# Mutating a minibinder against the copper chaperone PCu(A)C

Our target is PCu(A)C, a copper chaperone from Gammaproteobacteria. The site is mostly β-strand, with a few adjoining loops.

Here is the target sequence, which may cover just one domain: MLKMFRLVMVLFAASYTALAGAADMGAMVMHPWVREAPPTAAALGAFMVLQNHGAKPLVLVGAESAAAGEVQLHRTVMADGMAKMIRQNSIEIPAGGQVEFKPGDYHLMLMKPKQVLKAGDKVGITLKFKDGSSLPATFEVRAGMAMPMNHGNMHSGH

And here is the 64-residue minibinder we start from: MVLFEEGDVKISLVEDDDGETYLEVIFKPEGGAFFVLIKNEEEIKRKLKETLNYVKEYRKFLNR

The two are predicted to dock like this:
């Protein structure tokens, strides 16, 4: 019987570099995505569920992307019998809560896209928070469905 | 104002804080949205027609 067990338990001393950011405070981006759009689109909607697993409120104040001229925070509301997009200076995510970004409500608006985005592309968007932290996220460009099939006969592709 | 709504697609006129008008093209329930700038009333009909043609081609992919 050989006692060849050297201590294999590795104490992982601080070889990890923490990037100071909103992820360290419990912020998480769930299901981040952007819809594929025709080249004539002036702006694209980007969507996610922004979760706050931390003990303090988290306040989103902006976003940036190399794929767009500007990223704006918006909420669509009905005002005066007309749908209006209201720019948000900030969006609060309660401690232990979340905010869903969805069409007709909160969304990121990618203004003046710098290139035509196609399904399967990736778009980097960095979220900026009031406390000076940031959270980079990779948004997936989607057509909304799996690979297209033969379109010659409707309904045959169930 | 909703201009078109059939199946999973809704197209509405929306206005932002700066007075810019768009077609908001929504793919329900989780298909996202994109926005087409509308410069004047005459563009509405043309841009809507172009957008609907895009939707028609997209639906062909969905039907396989």
């Amino acid at each position: 019987m050989l006692k060849m067990f050297r201590l294999v338990m590795v104490l992982f001393a601080a070889s990890y570099t923490a990037l100071a950011g909103a992820a360290d405070m419990g912020a998480m981006v769930m299901h981040p995505w952007v819809r594929e759009a025709p080249p004539t689109a002036a702006a694209l909607g980007a969507f996610m569920v922004l979760q706050n697993h931390g003990a303090k409120p988290l306040v989103l104040v902006g976003a940036e992307s190399a794929a767009a001229g500007e990223v704006q925070l918006h909420r669509t509301v009905m005002a005066d019998g007309m749908a209006k997009m209201i720019r948000q200076n900030s969006i609060e995510i309660p401690a232990g809560g979340q905010v869903e970004f969805k069409p007709g409500d909160y969304h990121l608006m990618l203004m003046k896209p710098k290139q035509v985005l196609k399904a399967g592309d990736k778009v980097g968007i960095t979220l900026k928070f009031k406390d000076g932290s940031s959270l980079p996220a990779t948004f997936e460009v989607r057509a909304g469905m799996a690979m297209p099939m033969n379109h010659g006969n409707m309904h045959s592709g169930h | 104002m909703v201009l078109f709504e059939e199946g999973d697609v809704k197209i509405s006129l929306v206005e932002d804080d700066d007075g810019e008008t768009y077609l908001e093209v929504i793919f329900k329930p989780e298909g996202g949205a994109f926005f087409v700038l509308i410069k004047n009333e005459e563009e509405i009909k043309r841009k809507l027609k172009e957008t609907l043609n895009y939707v028609k081609e997209y639906r062909k992919f969905l039907n396989r």

The binder's second strand pairs with target Met85, its fourth runs along target Ala42 to Gly45, and its helix reaches target Pro38. Every structure and outcome you will meet is a computer prediction, untested in the laboratory. We compare each trial with the parent, meaning the best design so far, and mutations are always in the binder.

## Trial 1: Phe34→Met/Leu62→Met

Phe34, on the fourth strand, rests against target Ala37, Pro38 and Ala41, while Leu62, on the helix, has no lasting contact. The pair scores far below the parent, and no reliable complex emerges. A flexible methionine may be a poor substitute for the flat ring, though we cannot separate the two mutations.

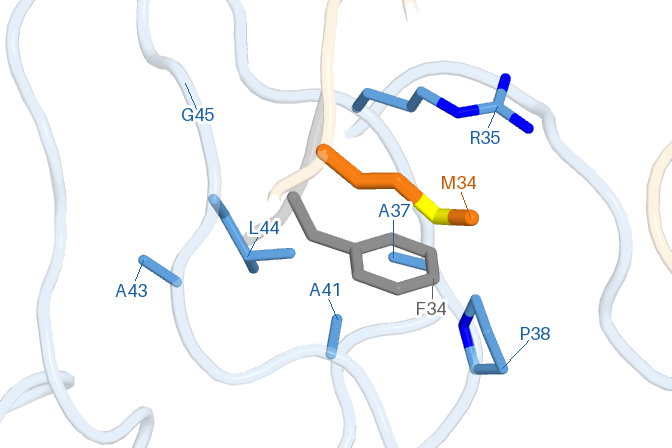
Phe34→Met near target Ala37, Pro38 and Ala41, with the old side chain gray, the new one orange and target residues blue. In every panel, a dashed line is a polar contact in that particular model; some don't hold up in repeat predictions, and the text doesn't count them.

## Trial 2: Ile26→Pro

Ile26, on the third strand, leans on target Pro103. We get a large predicted loss, with no trustworthy placement of the binder. Proline lacks a backbone NH and restricts the chain, so it probably disrupts the binder's own sheet.

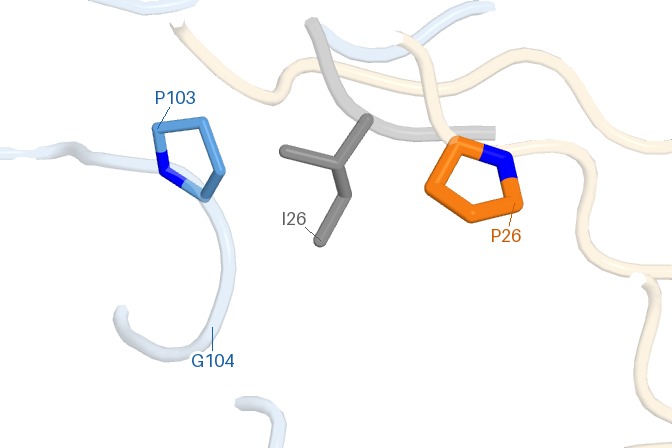
Ile26→Pro beside target Pro103 and Gly104.

## Trial 3: Glu15→Arg

Glu15, on the second strand, makes a backbone hydrogen bond with target Met85. Reversing its charge leaves the modelled interaction essentially unchanged. Arg15 keeps that bond and pairs with target Ala83 too, while binder Asp17 loses touch with target Ile86. The backbone seems to do the work here.

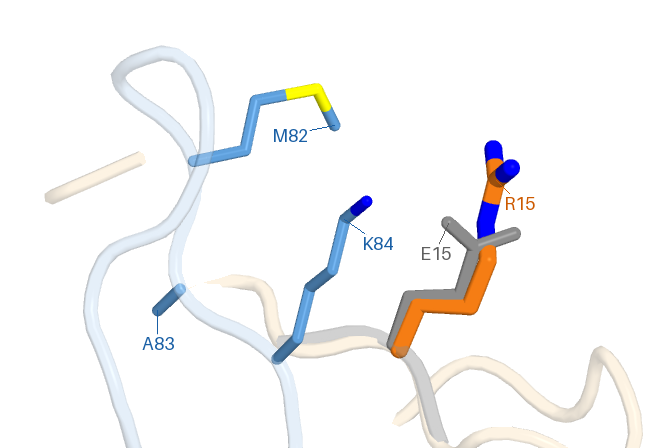
Glu15→Arg near target Met82, Ala83 and Lys84.

## Trial 4: Glu15→Ala/Lys60→Val

Now we shorten Glu15, the backbone partner of target Met85, and replace Lys60, a helix residue without a steady contact. The predicted effect is neutral. Ala15 retains the bond and Val60 stays uninvolved, suggesting that neither original side chain contributes much.

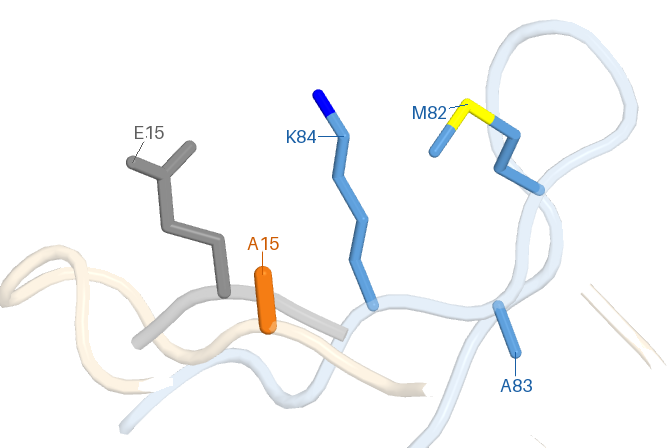
Glu15→Ala near target Met82, Ala83 and Lys84.

## Trial 5: Asp17→Ala/Phe27→Tyr

Asp17, in a loop, hydrogen-bonds to the backbones of target Met85 and Arg87 and touches Ile86. Phe27, on the third strand, lies against target Arg35. This combination is computed to be unfavorable.

Ala17 keeps only the Met85 bond, and Tyr27 trades Arg35 for target Gly144. Binder Leu62 picks up target Ala146, while binder Phe35 loses target His107. Either mutation could be responsible, since each gives up contacts.

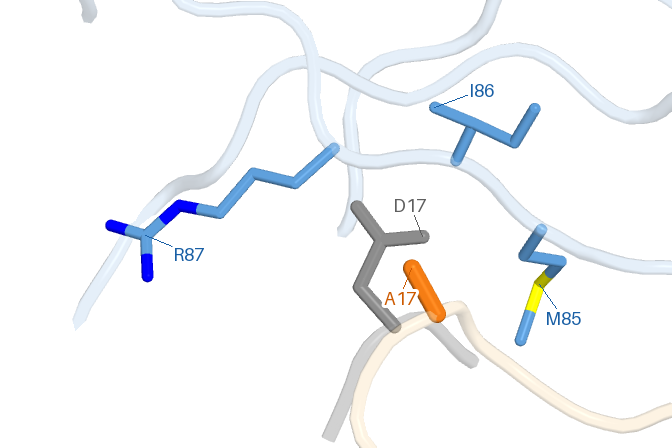
Asp17→Ala beside target Met85, Ile86 and Arg87.

## Trial 6: Leu62→Ile

Back on the helix, Leu62 has no regular partner on the target. Its isomer scores level with the parent. Ile62 finds no partner either, so the branching probably matters little.

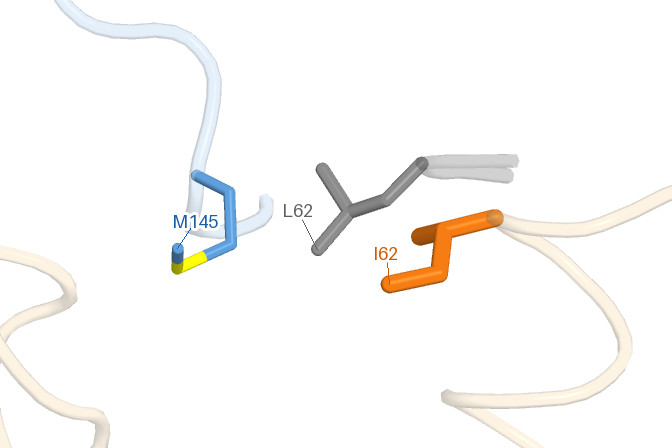
Leu62→Ile with target Met145.

## Trial 7: Ala33→Pro

Ala33, on the fourth strand, pairs through its backbone with target Gly45. With proline, the modelled interaction gets weaker.

Pro33 keeps that pairing and adds contacts with target Phe47 and Pro103. But the hydrogen bond to target Arg35 moves from binder Gly31 to Gly32, binder Ile26 leaves Pro103, and binder Phe35 leaves target His107. The rigid ring may be gaining contacts at its neighbors' expense.

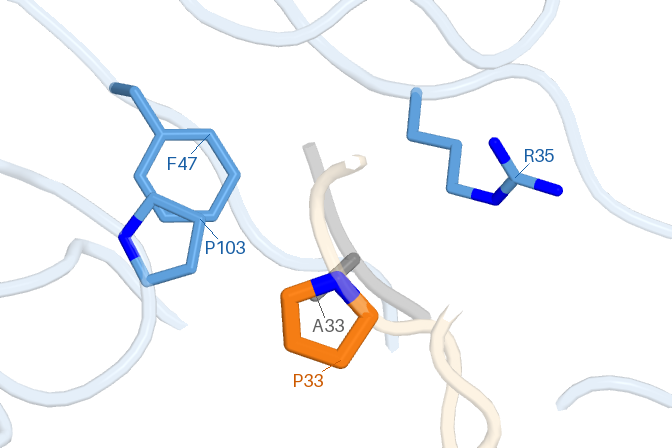
Ala33→Pro among target Arg35, Phe47 and Pro103.

## Trial 8: Gly32→Ser/Phe35→Ile

Both positions are on the fourth strand. Gly32 only grazes target Trp33, Arg35, Phe47 and Pro103. Phe35 pairs with the backbone of target Ala42 and Ala43 and nestles among Ala43, Leu44, Met85, His107 and Met109.

The predicted effect is strongly negative, and no dependable complex forms. Isoleucine may underfill the pocket, or serine may crowd a spot that suits glycine.

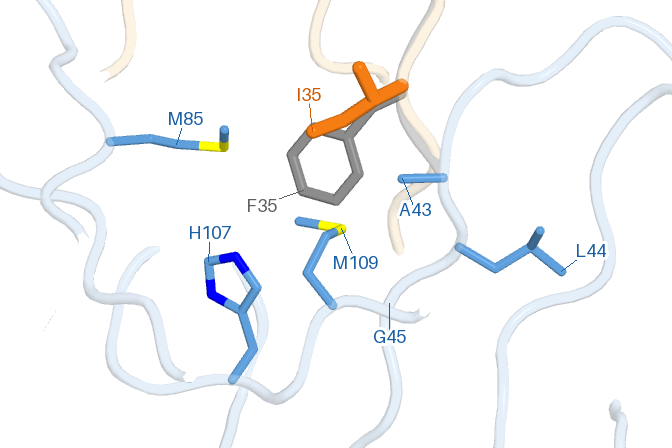
Phe35→Ile among target Leu44, Met85, His107 and Met109.

## Trial 9: Phe34→Leu/Asn63→Ser

We return to Phe34, which covers target Ala37, Pro38 and Ala41, and also change Asn63, a tail residue with no stable contact. The result is a predicted loss. Leu34 reaches only Ala37, and Ser63 remains uninvolved. The reduced packing is the likelier cause, and would fit the methionine result, though neither trial isolates position 34.

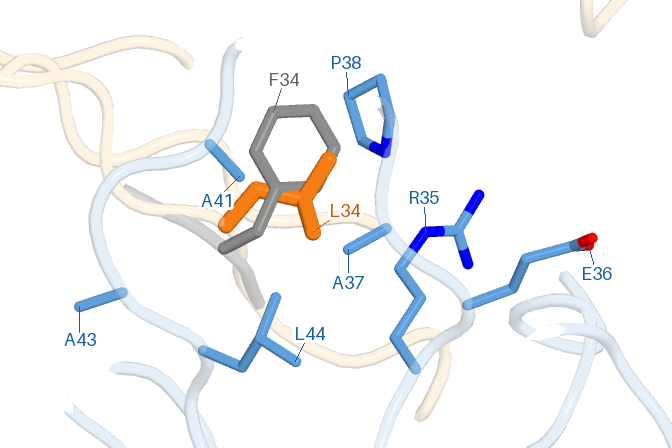
Phe34→Leu near target Ala37, Pro38 and Ala41.

## Trial 10: Asp17→Val/Tyr54→Phe

Asp17 holds the target stretch from Met85 to Arg87, and Tyr54, on the helix, sits against target Pro38. The design scores far below the parent and has no convincing bound position. Valine, like alanine, offers no side-chain hydrogen bond, but losing the tyrosine hydroxyl could matter too.

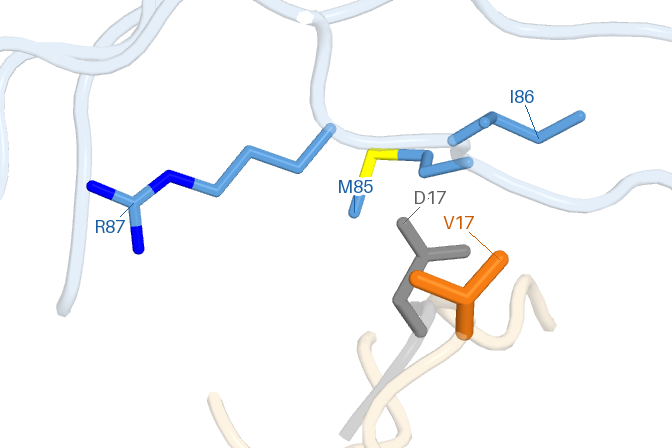
Asp17→Val beside target Met85, Ile86 and Arg87.

## Trial 11: Phe35→Trp

Phe35 occupies the pocket lined by target Ala43, Leu44, Met85, His107 and Met109. With tryptophan, the modelled interaction gets stronger, and this design becomes the parent.

Trp35 preserves the backbone bonds and pocket contacts and also reaches target Gly45, although binder Tyr22 loses target Met109. The larger ring probably fills the space better, and methionine's pliable, sulfur-bearing side chain is a good partner for aromatics.

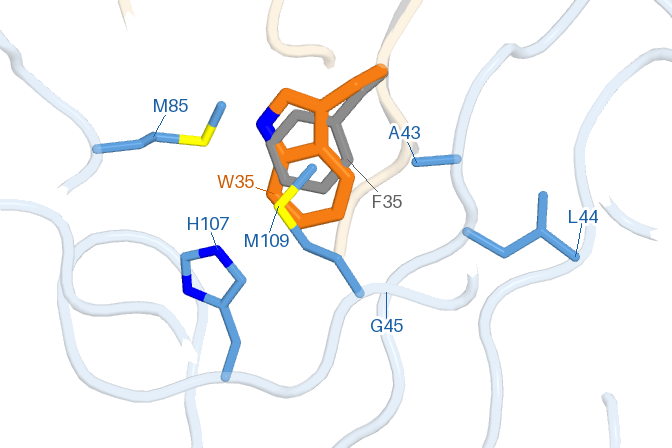
Phe35→Trp among target Leu44, Gly45, Met85, His107 and Met109.

## Trial 12: Glu15→Lys

Glu15 still pairs with the backbone of target Met85. Lysine brings neither a predicted gain nor a loss, although it only brushes Met85. As with arginine and alanine, the side chain appears to matter little.

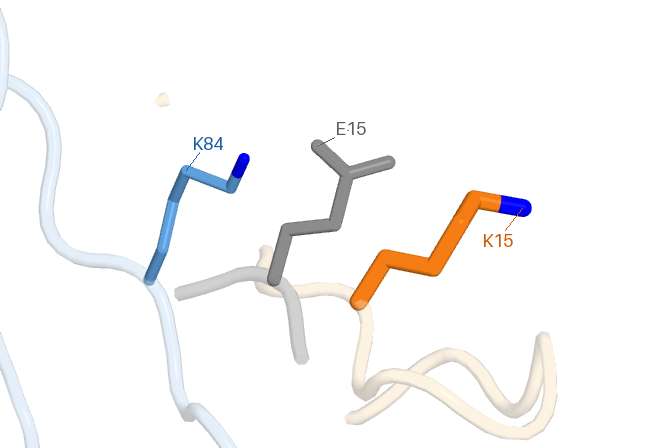
Glu15→Lys beside target Lys84.

## Trial 13: Glu30→Asp

Glu30, in a loop, lies close to the like charge of target Glu100. The mutation is computed to be about neutral. Asp30 is no longer near that charge and just skims target Trp33, so any repulsion was probably mild.

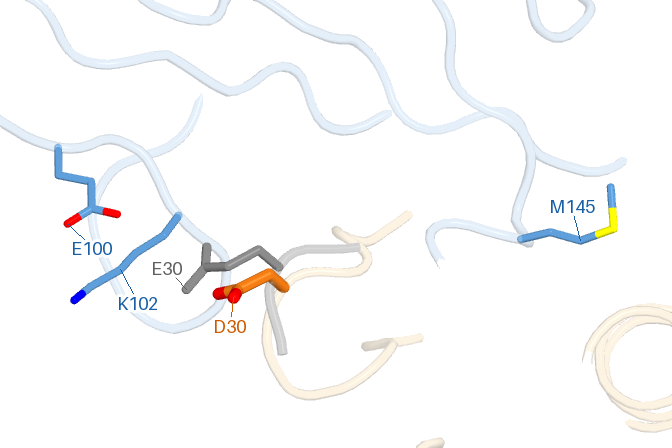
Glu30→Asp with target Glu100, Lys102 and Met145.

## Trial 14: Gly31→Val/Tyr54→Trp

Gly31, on the fourth strand, hydrogen-bonds through its backbone to target Arg35, and Tyr54 now touches target Ala37 and Pro38. The predicted effect is negative.

Trp54 keeps both contacts, but Val31 gives up the Arg35 bond and meets target Gly144. Binder Ala33 loses a contact with target Pro103, and binder Glu30 moves away from target Glu100. The missing bond makes valine the likelier cause, without clearing tryptophan.

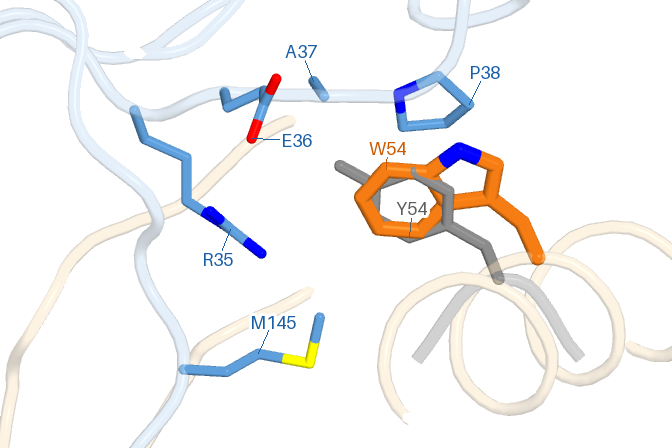
Tyr54→Trp near target Arg35, Ala37 and Pro38.

## Trial 15: Asp16→Asn

Asp16, on the second strand, rests on target Met85. The neutral amide scores about the same as the parent. Asn16 keeps the contact, while binder Val14 loses target Ala83. Charge seems unimportant to this packing.

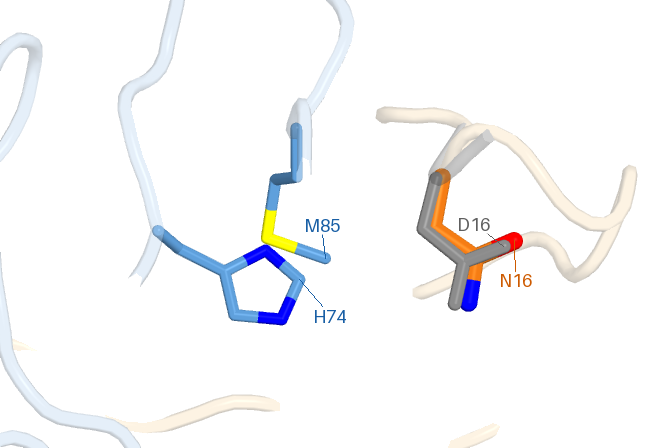
Asp16→Asn near target His74 and Met85.

## Trial 16: Asp17→Ser/Phe61→Lys

Asp17 bonds to the backbones of target Met85 and Arg87 and touches Ile86, whereas Phe61, on the helix, has no persistent contact. Together the mutations give a predicted gain, and both pass into the new parent.

Ser17 maintains the aspartate's contacts, and binder Asp18 gains a salt bridge with target Arg87. Unlike alanine or valine, serine can hydrogen-bond through its side chain, and it may leave Arg87 freer to meet Asp18. Lys61 makes no steady contact, but we cannot rule out its contribution.

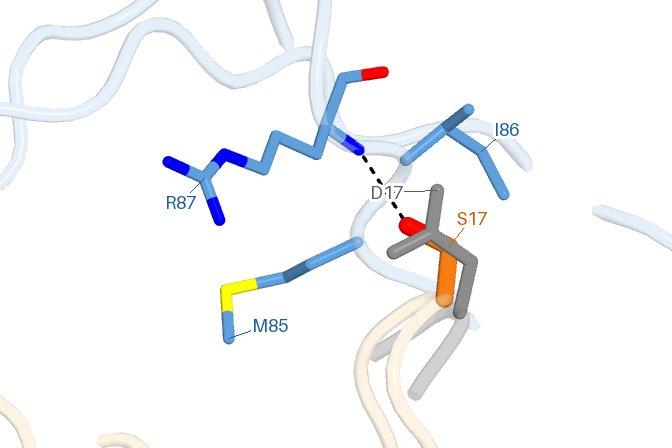
Asp17→Ser beside target Met85, Ile86 and Arg87.

## Trial 17: Phe34→Trp/Trp35→Pro

Phe34 now covers target Ala37, Pro38, Ala41 and Leu44, while Trp35 fills its pocket and pairs with target Ala42 and Ala43. The change is computed to be highly unfavorable, leaving no credible complex. Proline removes both the aromatic ring and a backbone NH, which could be enough, so we learn little about Trp34.

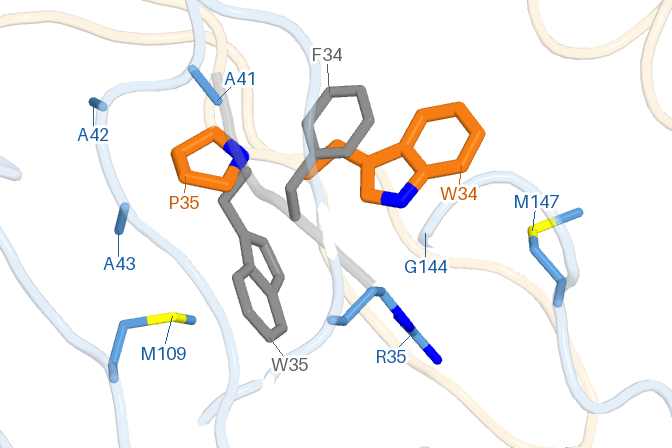
Phe34→Trp/Trp35→Pro near target Arg35, Ala42, Ala43 and Met109.

## What this target wants from a binder

The best design carries Asp17→Ser/Phe35→Trp/Phe61→Lys. It scores far above the start, and its interface is predicted with confidence.

Its sequence is: MVLFEEGDVKISLVEDSDGETYLEVIFKPEGGAFWVLIKNEEEIKRKLKETLNYVKEYRKKLNR

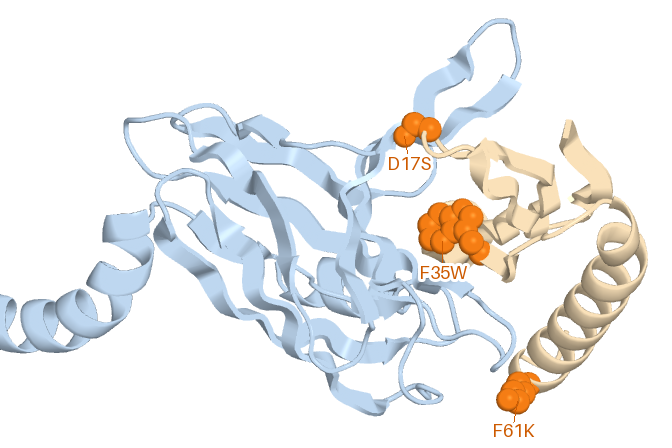
The final complex, with the target pale blue, the binder pale orange and the side chains that differ from the start as orange spheres.

The predictions favor a binder that pairs its backbone with target Met85 and with Ala42, Ala43 and Gly45, then packs aromatic rings alongside. The clearest preference is for tryptophan at binder position 35, against target Met85, His107 and Met109. Phenylalanine looks best at 34, over target Ala37 and Pro38, with Tyr54 nearby, though neither position was changed alone.

With the same caution, they favor a small hydrogen-bonding residue at binder position 17, next to an Asp18 that can reach target Arg87, and keeping binder Gly31 and Phe27 against target Arg35. Binder position 15 accepts varied side chains, and 16, 30 and 62 tolerate conservative swaps.

What we should avoid, on these predictions, is proline in the binder's interface strands, and probably nonpolar residues at 17 or aliphatic replacements for the rings at 34 and 35.